Tuning a nanobody against a phage integrase N-terminal SAM-like domain

The starting design is a 120-residue nanobody: QVQLVESGGGLVQAGGSLRLSCAASGSIIFIFGMGWYRQAPGKQREVVATSYSGGVTSYADSVKGRFTISRDNDKNTVDLQMNNLKPEDTADYYCRAGVVTRSGGEYEYWGQGTQVTVSS

Its target is a phage integrase N-terminal SAM-like domain-containing protein from Gammaproteobacteria, possibly just one domain of it: MMCKPGSPFLASIYEQMLTARYAIATINAYLYWIKFFIRYHQLRHPLSLGEAEVQQCLTFLACERRVAAKTQAQALNALVFLYKSVLQRPLGLSMAFQHSSKSPSCLVS

Here is the predicted structure of the unmutated complex.
Amino acid sequence: MMCKPGSPFLASIYEQMLTARYAIATINAYLYWIKFFIRYHQLRHPLSLGEAEVQQCLTFLACERRVAAKTQAQALNALVFLYKSVLQRPLGLSMAFQHSSKSPSCLVS
Amino acid sequence: QVQLVESGGGLVQAGGSLRLSCAASGSIIFIFGMGWYRQAPGKQREVVATSYSGGVTSYADSVKGRFTISRDNDKNTVDLQMNNLKPEDTADYYCRAGVVTRSGGEYEYWGQGTQVTVSS
């Protein structure tokens, strides 16, 4: 199951967020991270992915890309929104992943 | 493979009500949006109402307060309750759905339309 660039599914997320009156900056940020997540998992459709794949992507951001904590939090928020509000398949609250910090956190994991 | 079938159109006097229904059938995994569009003679097709995932709904300004969209995900249906109808609501009404199919493709489908005529 694959998710193409320019997909009607991604377009519908934009429209849903606009209708719910999200700020444009928030919509763009969320779509950026949703697309990043899809590309990270070889264009697999989010319906075929779940908590493990979200954990992997967030850990990658922390450990390989070394993004700021607020950047990883933004990615987390986008993926939580995707699974809860769009797919109606909420992520588990006990989902584990390596957290970003201003210091390298992956050296202790 | 996926088919949308509208029903509920007809002739009604101004001030009256109609309820349109659209049923999606076929090889469907997920419906990421369903909605109603309309086209009056000589005019462009316009969006009337959309029901997105998660219960978010959108309405054209001209129908707000008079029309209500509702969706039943178990039956793959979307209904449009149209109250206080006006002659300017006269149009062909079309159902639209965004679908992820069992083959894994993402497609948008349209119904064949149902005619609504509002007499003055």
């Amino acid at each position: 199951m694959m998710c193409k660039p320019g997909s009607p599914f991604l377009a519908s997320i934009y429209e849903q967020m606009l209708t719910a009156r999200y700020a444009i900056a928030t919509i763009n940020a969320y779509l950026y991270w949703i697309k990043f997540f899809i590309r990270y998992h070889q264009l697999r459709h989010p319906l075929s992915l779940g908590e493990a794949e979200v954990q992997q992507c967030l850990t990658f951001l922390a450990c390989e890309r070394r993004v700021a904590a607020k950047t990883q939090a933004q990615a987390l928020n986008a993926l939580v929104f995707l699974y809860k509000s769009v797919l109606q398949r909420p992520l588990g609250l006990s989902m584990a992943f390596q957290h970003s910090s201003k210091s390298p956190s992956c050296l202790v994991s | 493979q996926v088919q949308l079938v509208e029903s509920g159109g007809g002739l009604v006097q101004a001030g009256g009500s109609l309820r349109l229904s659209c049923a999606a059938s076929g090889s469907i995994i997920f419906i990421f949006g369903m909605g109603w569009y309309r086209q009056a003679p000589g005019k462009q097709r316009e969006v009337v109402a959309t029901s997105y995932s998660g219960g978010v709904t959108s309405y054209a300004d001209s129908v707000k307060g008079r029309f209500t969209i509702s969706r039943d995900n178990d039956k793959n249906t979307v209904d449009l309750q149209m109250n206080n109808l006006k002659p300017e609501d006269t149009a062909d009404y079309y159902c639209r759905a965004g679908v992820v199919t069992r083959s894994g493709g993402e497609y948008e489908y349209w119904g064949q339309g149902t005619q609504v005529t509002v007499s003055s």

All structures and outcomes here are predictions from a structural model, plausible but untested by experiment. Numbering runs sequentially along each chain, not by an antibody scheme.

The nanobody sits on a largely helical surface. In CDR1, Phe30 rests against target Leu47 and Leu87, and Phe32 against target Pro8, Phe9 and Ser12. In CDR2, Tyr52 and Val56 cover the target helix from Glu15 to Ala20, while Ser53 hydrogen-bonds to target Gln16 and Val86. In CDR3, Val100 meets target Leu47, Glu108 meets target Pro8, and Glu106 hydrogen-bonds to target Ser7, His45 and the Phe9 backbone.

What happens when the binder takes the swaps S53T and G104L? The mutant is predicted to bind better. Thr53 keeps serine's bond to the target Val86 backbone, adds bonds to target Gln16 and the Ser85 backbone, and leans against Val86, plausibly through its extra methyl. In CDR3, Gly104 only grazed the target's N-terminus, whereas Leu104 reaches target His45. Either swap could be responsible, and both are kept.

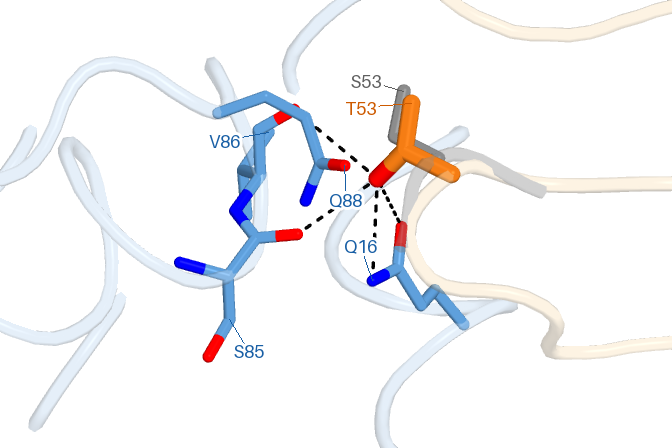
S53T beside target Gln16, Ser85, Val86 and Gln88, with the old side chain gray, the new one orange and target residues blue. Each close-up shows one of several predicted models, with close polar atoms joined by dashes; the discussion ignores those that don't recur across predictions.

Can leucine and isoleucine replace aromatic rings, in F32L and Y52I? This mutant is a far poorer predicted binder than the best design so far, and the model cannot place it reliably. Phe32 covered target Pro8, Phe9 and Ser12, and Tyr52 lay along target Glu15 and Gln16. Smaller, branched side chains may fill these surfaces poorly.

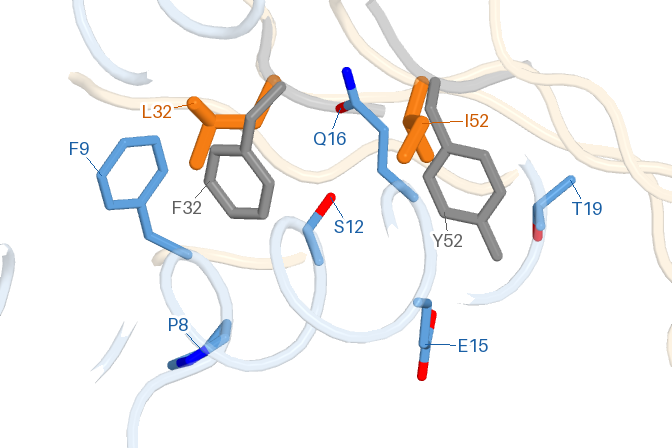
Y52I and F32L, laid onto the earlier pose, near target Pro8, Phe9, Ser12, Glu15 and Gln16.

How do F30W and V100T fare? They are predicted to bind worse. Trp30 adds target Phe9 and Val86 to phenylalanine's contacts, and Thr100 touches target His45 and Leu47 as valine did. However, binder Ile29 loses target Leu47. The larger ring may crowd its neighbor, or threonine's hydroxyl may suit this greasy patch badly.

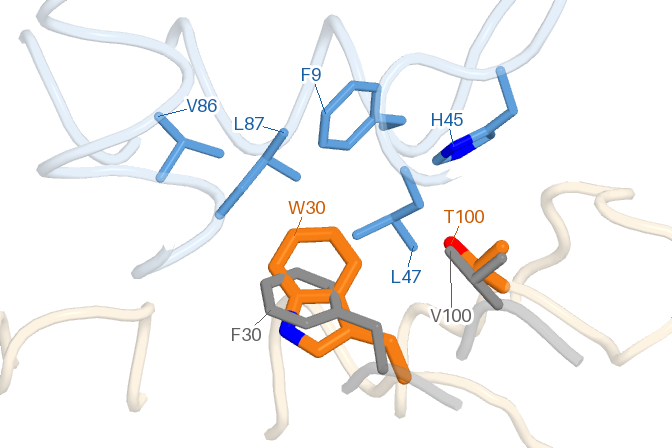
F30W and V100T with target Phe9, His45, Leu47, Val86 and Leu87.

What about S58H with E108I? The result is a better predicted binder, and both swaps carry forward. His58, like serine, only brushes target Thr19, while Ile108 takes over glutamate's contact with target Pro8. The contacts do not explain the gain, though a hydrocarbon side chain should suit proline's ring better than a charged one.

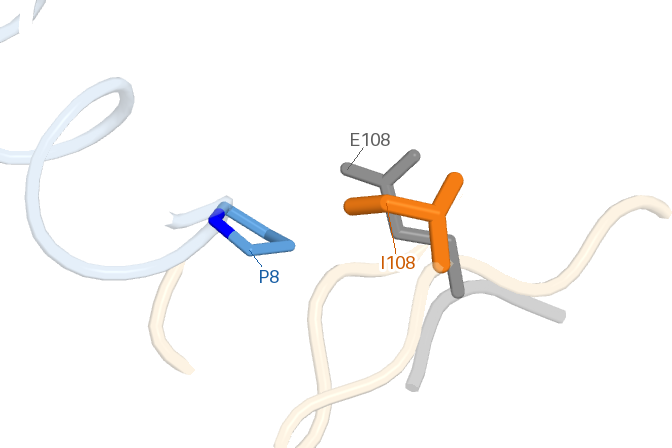
E108I beside target Pro8.

Where do F32Y and E106D lead? The mutant is predicted to bind much worse, and its position becomes uncertain. Tyrosine brings a hydroxyl to where Phe32 met target Pro8 and Phe9. Aspartate keeps Glu106's charge but is a carbon shorter, perhaps too short to bridge target Ser7, Phe9 and His45.

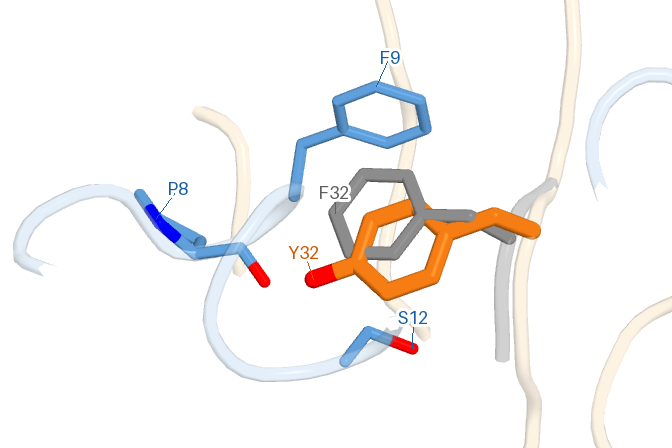
F32Y, laid onto the earlier pose, by target Pro8, Phe9 and Ser12.

How does CDR3 respond to V100F and E106R? It yields a far poorer predicted binder with no dependable placement. Phenylalanine adds bulk where Val100 met target His45 and Leu47. Arginine reverses Glu106's charge and cannot accept the hydrogen bonds that a carboxylate can. Either could disrupt the fit.

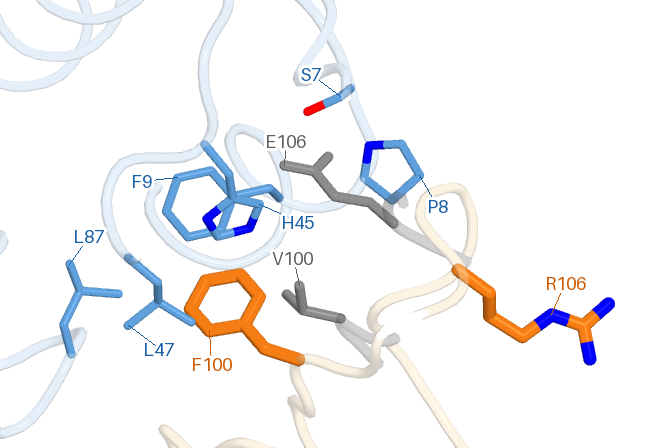
V100F and E106R among target Ser7, Pro8, Phe9, His45, Leu47 and Leu87.

What follows from I29L and Y52F? This pair is predicted to bind better and becomes the best design so far. Leu29 touches target Leu47 as isoleucine did. Phe52 gives up tyrosine's hydrogen bond to target Glu15 but still lies along Glu15 and Gln16, and binder His58 now settles against target Thr19. The ring apparently matters more than its hydroxyl.

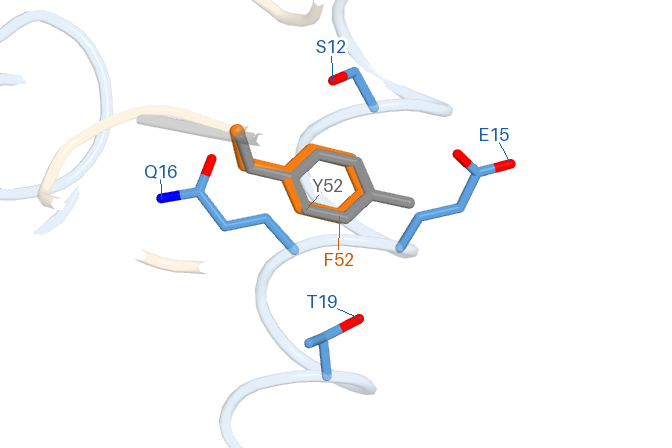
Y52F beside target Ser12, Glu15, Gln16 and Thr19.

Suppose F52Y is paired with E106D? The mutant is predicted to bind far worse, with no clear docking position. Tyr52 served well enough along target Glu15 and Gln16 in earlier designs, so suspicion falls on shortening Glu106, which again puts its hydrogen bonds at risk.

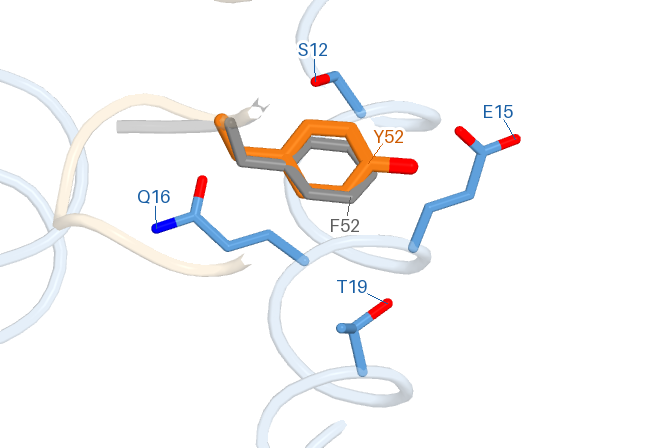
F52Y, laid onto the earlier pose, near target Ser12, Glu15, Gln16 and Thr19.

What do the larger rings of H58Y and I108W do? The mutant is predicted to bind about as well, and neither swap is kept. Tyr58 touches target Thr19 and Trp108 touches target Pro8, just as their predecessors did. Both sites seem to have room for bulk without rewarding it.

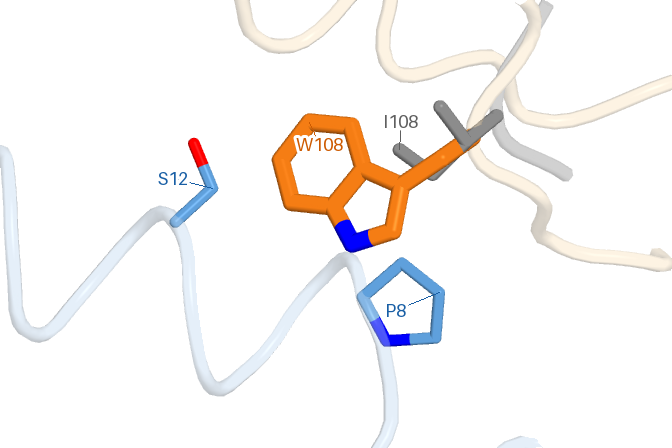
I108W near target Pro8 and Ser12.

And leucine at two sites, F52L and I108L? That makes a much poorer predicted binder, which the model cannot confidently dock. Position 108 has accommodated very different side chains against target Pro8, so removing the Phe52 ring from target Glu15 and Gln16 is the likelier cause.

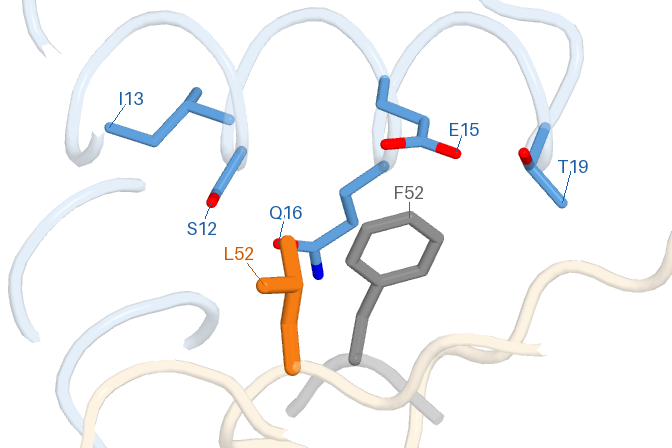
F52L with target Ser12, Ile13, Glu15, Gln16 and Thr19.

How does F52I work with L104Y? The combination is predicted to bind far worse. Ile52 still meets target Glu15 and Gln16 and adds Ser12, while Tyr104 leaves target His45 for Leu47 and Ser48. Binder Phe32 loses target Ser12, and Thr53 loses its backbone bond to target Gln16, suggesting that the new contacts come at the cost of the original fit.

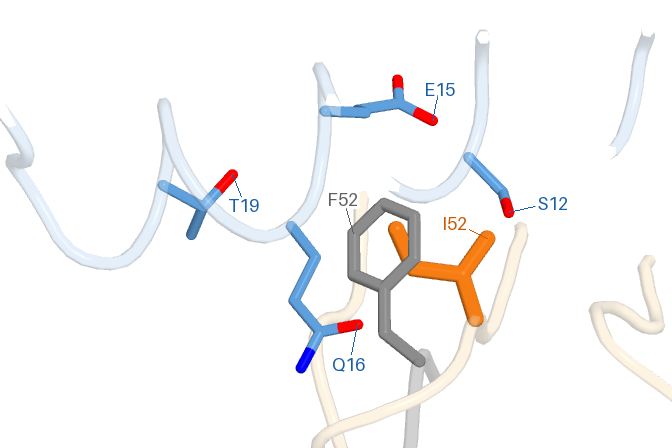
F52I alongside target Ser12, Glu15, Gln16 and Thr19.

What if hydroxyls are introduced through F32Y and V56T? The mutant is a far poorer predicted binder. Tyr32 keeps phenylalanine's neighbors but loses the backbone bond to target Ser12, and Thr56 retains target Thr19 but not Gln16. Binder Thr53 and Leu104 also shed contacts, so added polarity at either site may unsettle the wider interface.

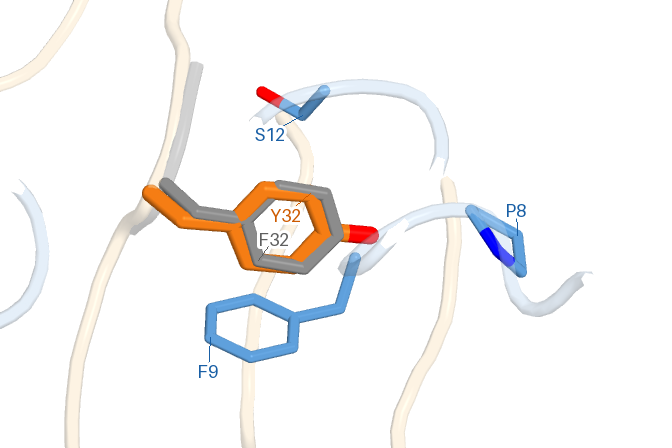
F32Y next to target Pro8, Phe9 and Ser12.

How do the amides of F32Q and T53N compare? They are predicted to bind worse. Gln32 gains a hydrogen bond to the target Phe9 backbone but loses target Pro8 and the bond to Ser12. Asn53 touches target Gln88, giving up threonine's bond to target Ser85 and its snug contact with Val86. The new bond apparently cannot repay these losses.

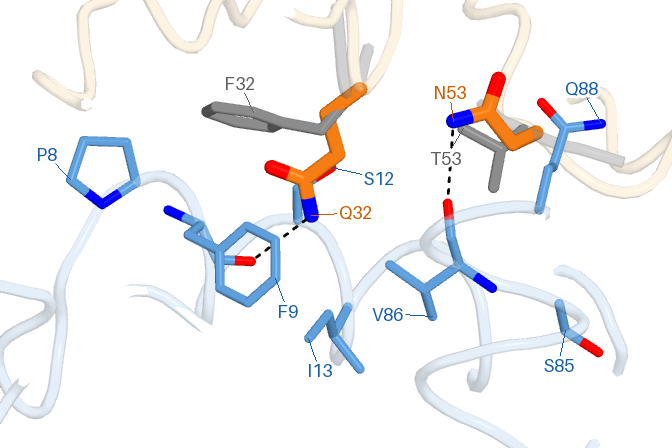
T53N and F32Q with target Pro8, Phe9, Ser12, Ser85, Val86 and Gln88.

What is the effect of F30Y with G54T? The model predicts that the mutant binds much worse. Tyr30 keeps target Leu47 and Leu87 and bonds to the Val86 backbone. Thr54 engages target Gln16, Ser85 and Val86, where glycine hardly touched the target. Yet binder Phe32 loses its bond to target Ser12, and Thr53 its bond to target Ser85 and its backbone bond to Gln16. The added atoms may push the loops out of place.

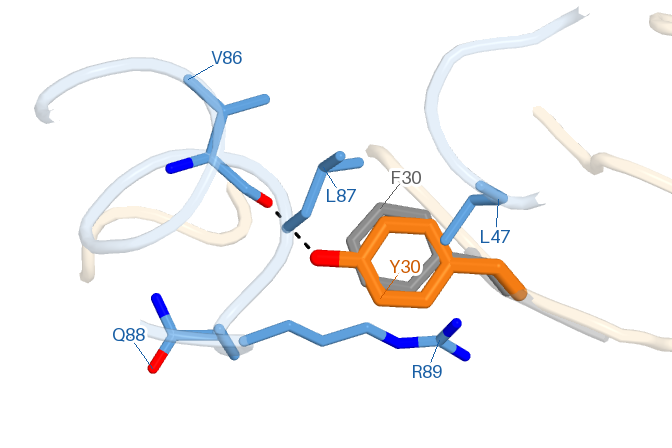
F30Y near target Leu47, Val86, Leu87, Gln88 and Arg89.

What comes of F30W with L104S? A poorer predicted binder results. Trp30 again spreads onto target Phe9 and Val86, and binder residue 29 again loses target Leu47, which supports the idea of crowding. Little Ser104 also gives up leucine's contact with target His45.

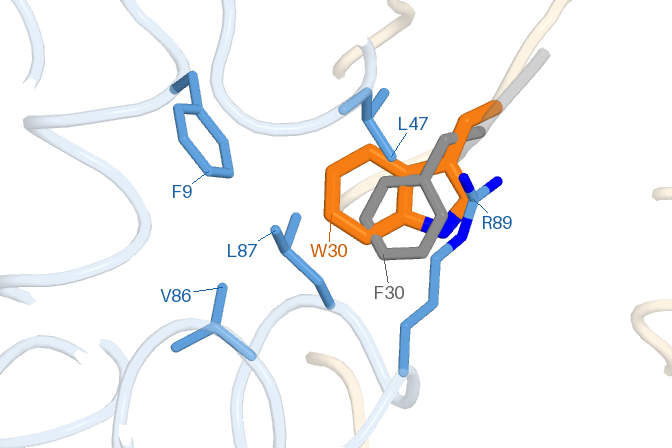
F30W among target Phe9, Leu47, Val86, Leu87 and Arg89.

How about L29I and T53Q? This mutant is predicted to bind worse. Ile29 only skims target Leu47, which leucine rested against. Gln53 keeps the backbone bond to target Gln16 but trades Ser85 and Val86 for target Gln88. Glutamine is probably too long to bond where threonine did.

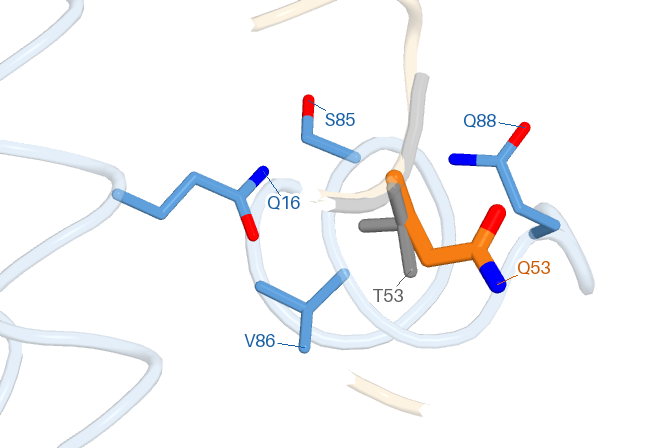
T53Q beside target Gln16, Ser85, Val86 and Gln88.

What happens with the smaller side chains of F32L and T53S? They give a much poorer predicted binder. Leu32 touches target Pro8 and Phe9 but no longer Ser12, and Ser53 retains only the bond to the target Val86 backbone. Both changes appear to loosen the hold on the target helix carrying Ser12 and Gln16.

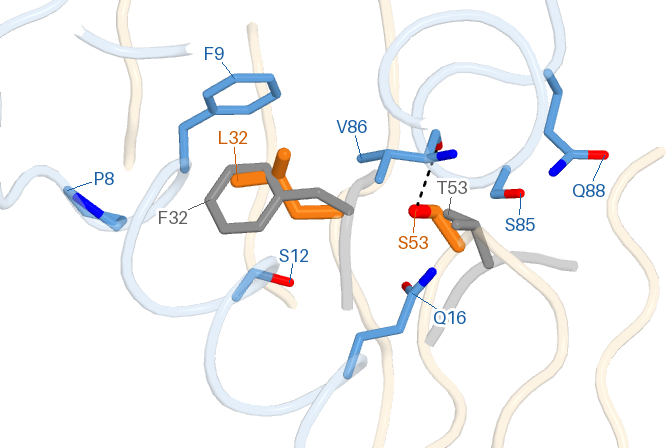
T53S and F32L with target Pro8, Phe9, Ser12, Gln16, Ser85 and Val86.

How is the binder affected by F30R and F52Y? It is predicted to bind far worse, and no trustworthy arrangement emerges. Since Tyr52 was tolerated earlier, the likelier problem is arginine's charge where Phe30 met the oily target residues Leu47 and Leu87.

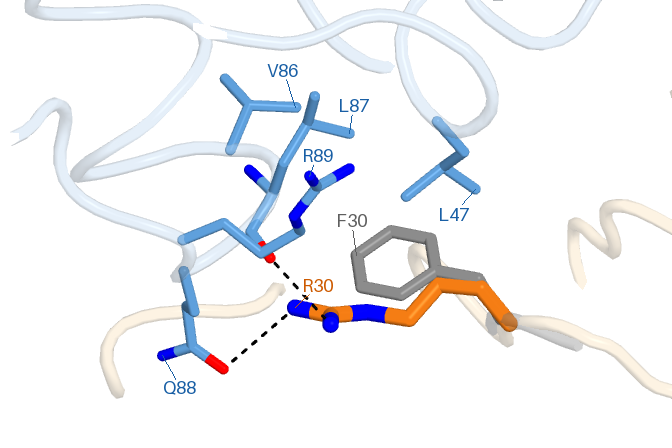
F30R by target Leu47, Val86, Leu87, Gln88 and Arg89.

The best design overall carries I29L, Y52F, S53T, S58H, G104L and E108I. It is predicted to bind far better than the start, with a confidently modelled interface. Its sequence is: QVQLVESGGGLVQAGGSLRLSCAASGSILFIFGMGWYRQAPGKQREVVATSFTGGVTHYADSVKGRFTISRDNDKNTVDLQMNNLKPEDTADYYCRAGVVTRSLGEYIYWGQGTQVTVSS

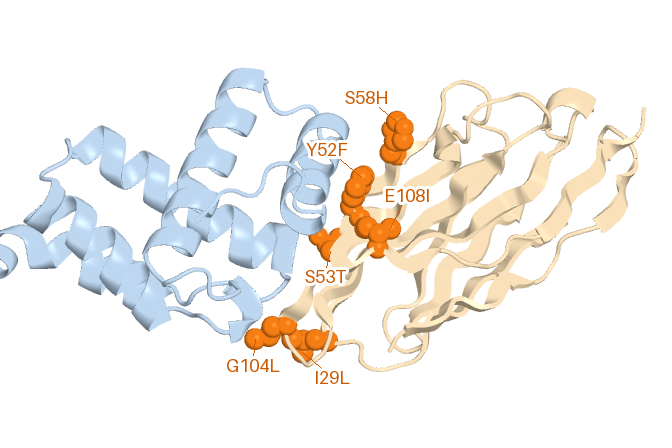
The final complex, with the target pale blue, the binder pale orange and side chains that differ from the start as orange spheres.

Because the swaps came in pairs, each position's preference is an inference. The predictions favor phenylalanine at binder position 30 against target Leu47 and Leu87, phenylalanine at 32 against target Pro8, Phe9 and Ser12, and an aromatic ring at 52 along target Glu15 and Gln16. They favor two polar anchors: compact Thr53 linking target Gln16 to Ser85 and Val86, and full-length Glu106 reaching target Ser7, Phe9 and His45. Around these, the preferred design has moderately sized nonpolar residues at 29, 56, 100 and 104 and glycine at 54, while 58 and 108 accept larger rings.

The predictions argue against enlarging or adding polarity to Phe30, replacing Phe32, losing the ring at 52, putting amides at 53, and shortening Glu106 or reversing its charge. Extra contacts seem to be of little use when they displace those already holding the interface together.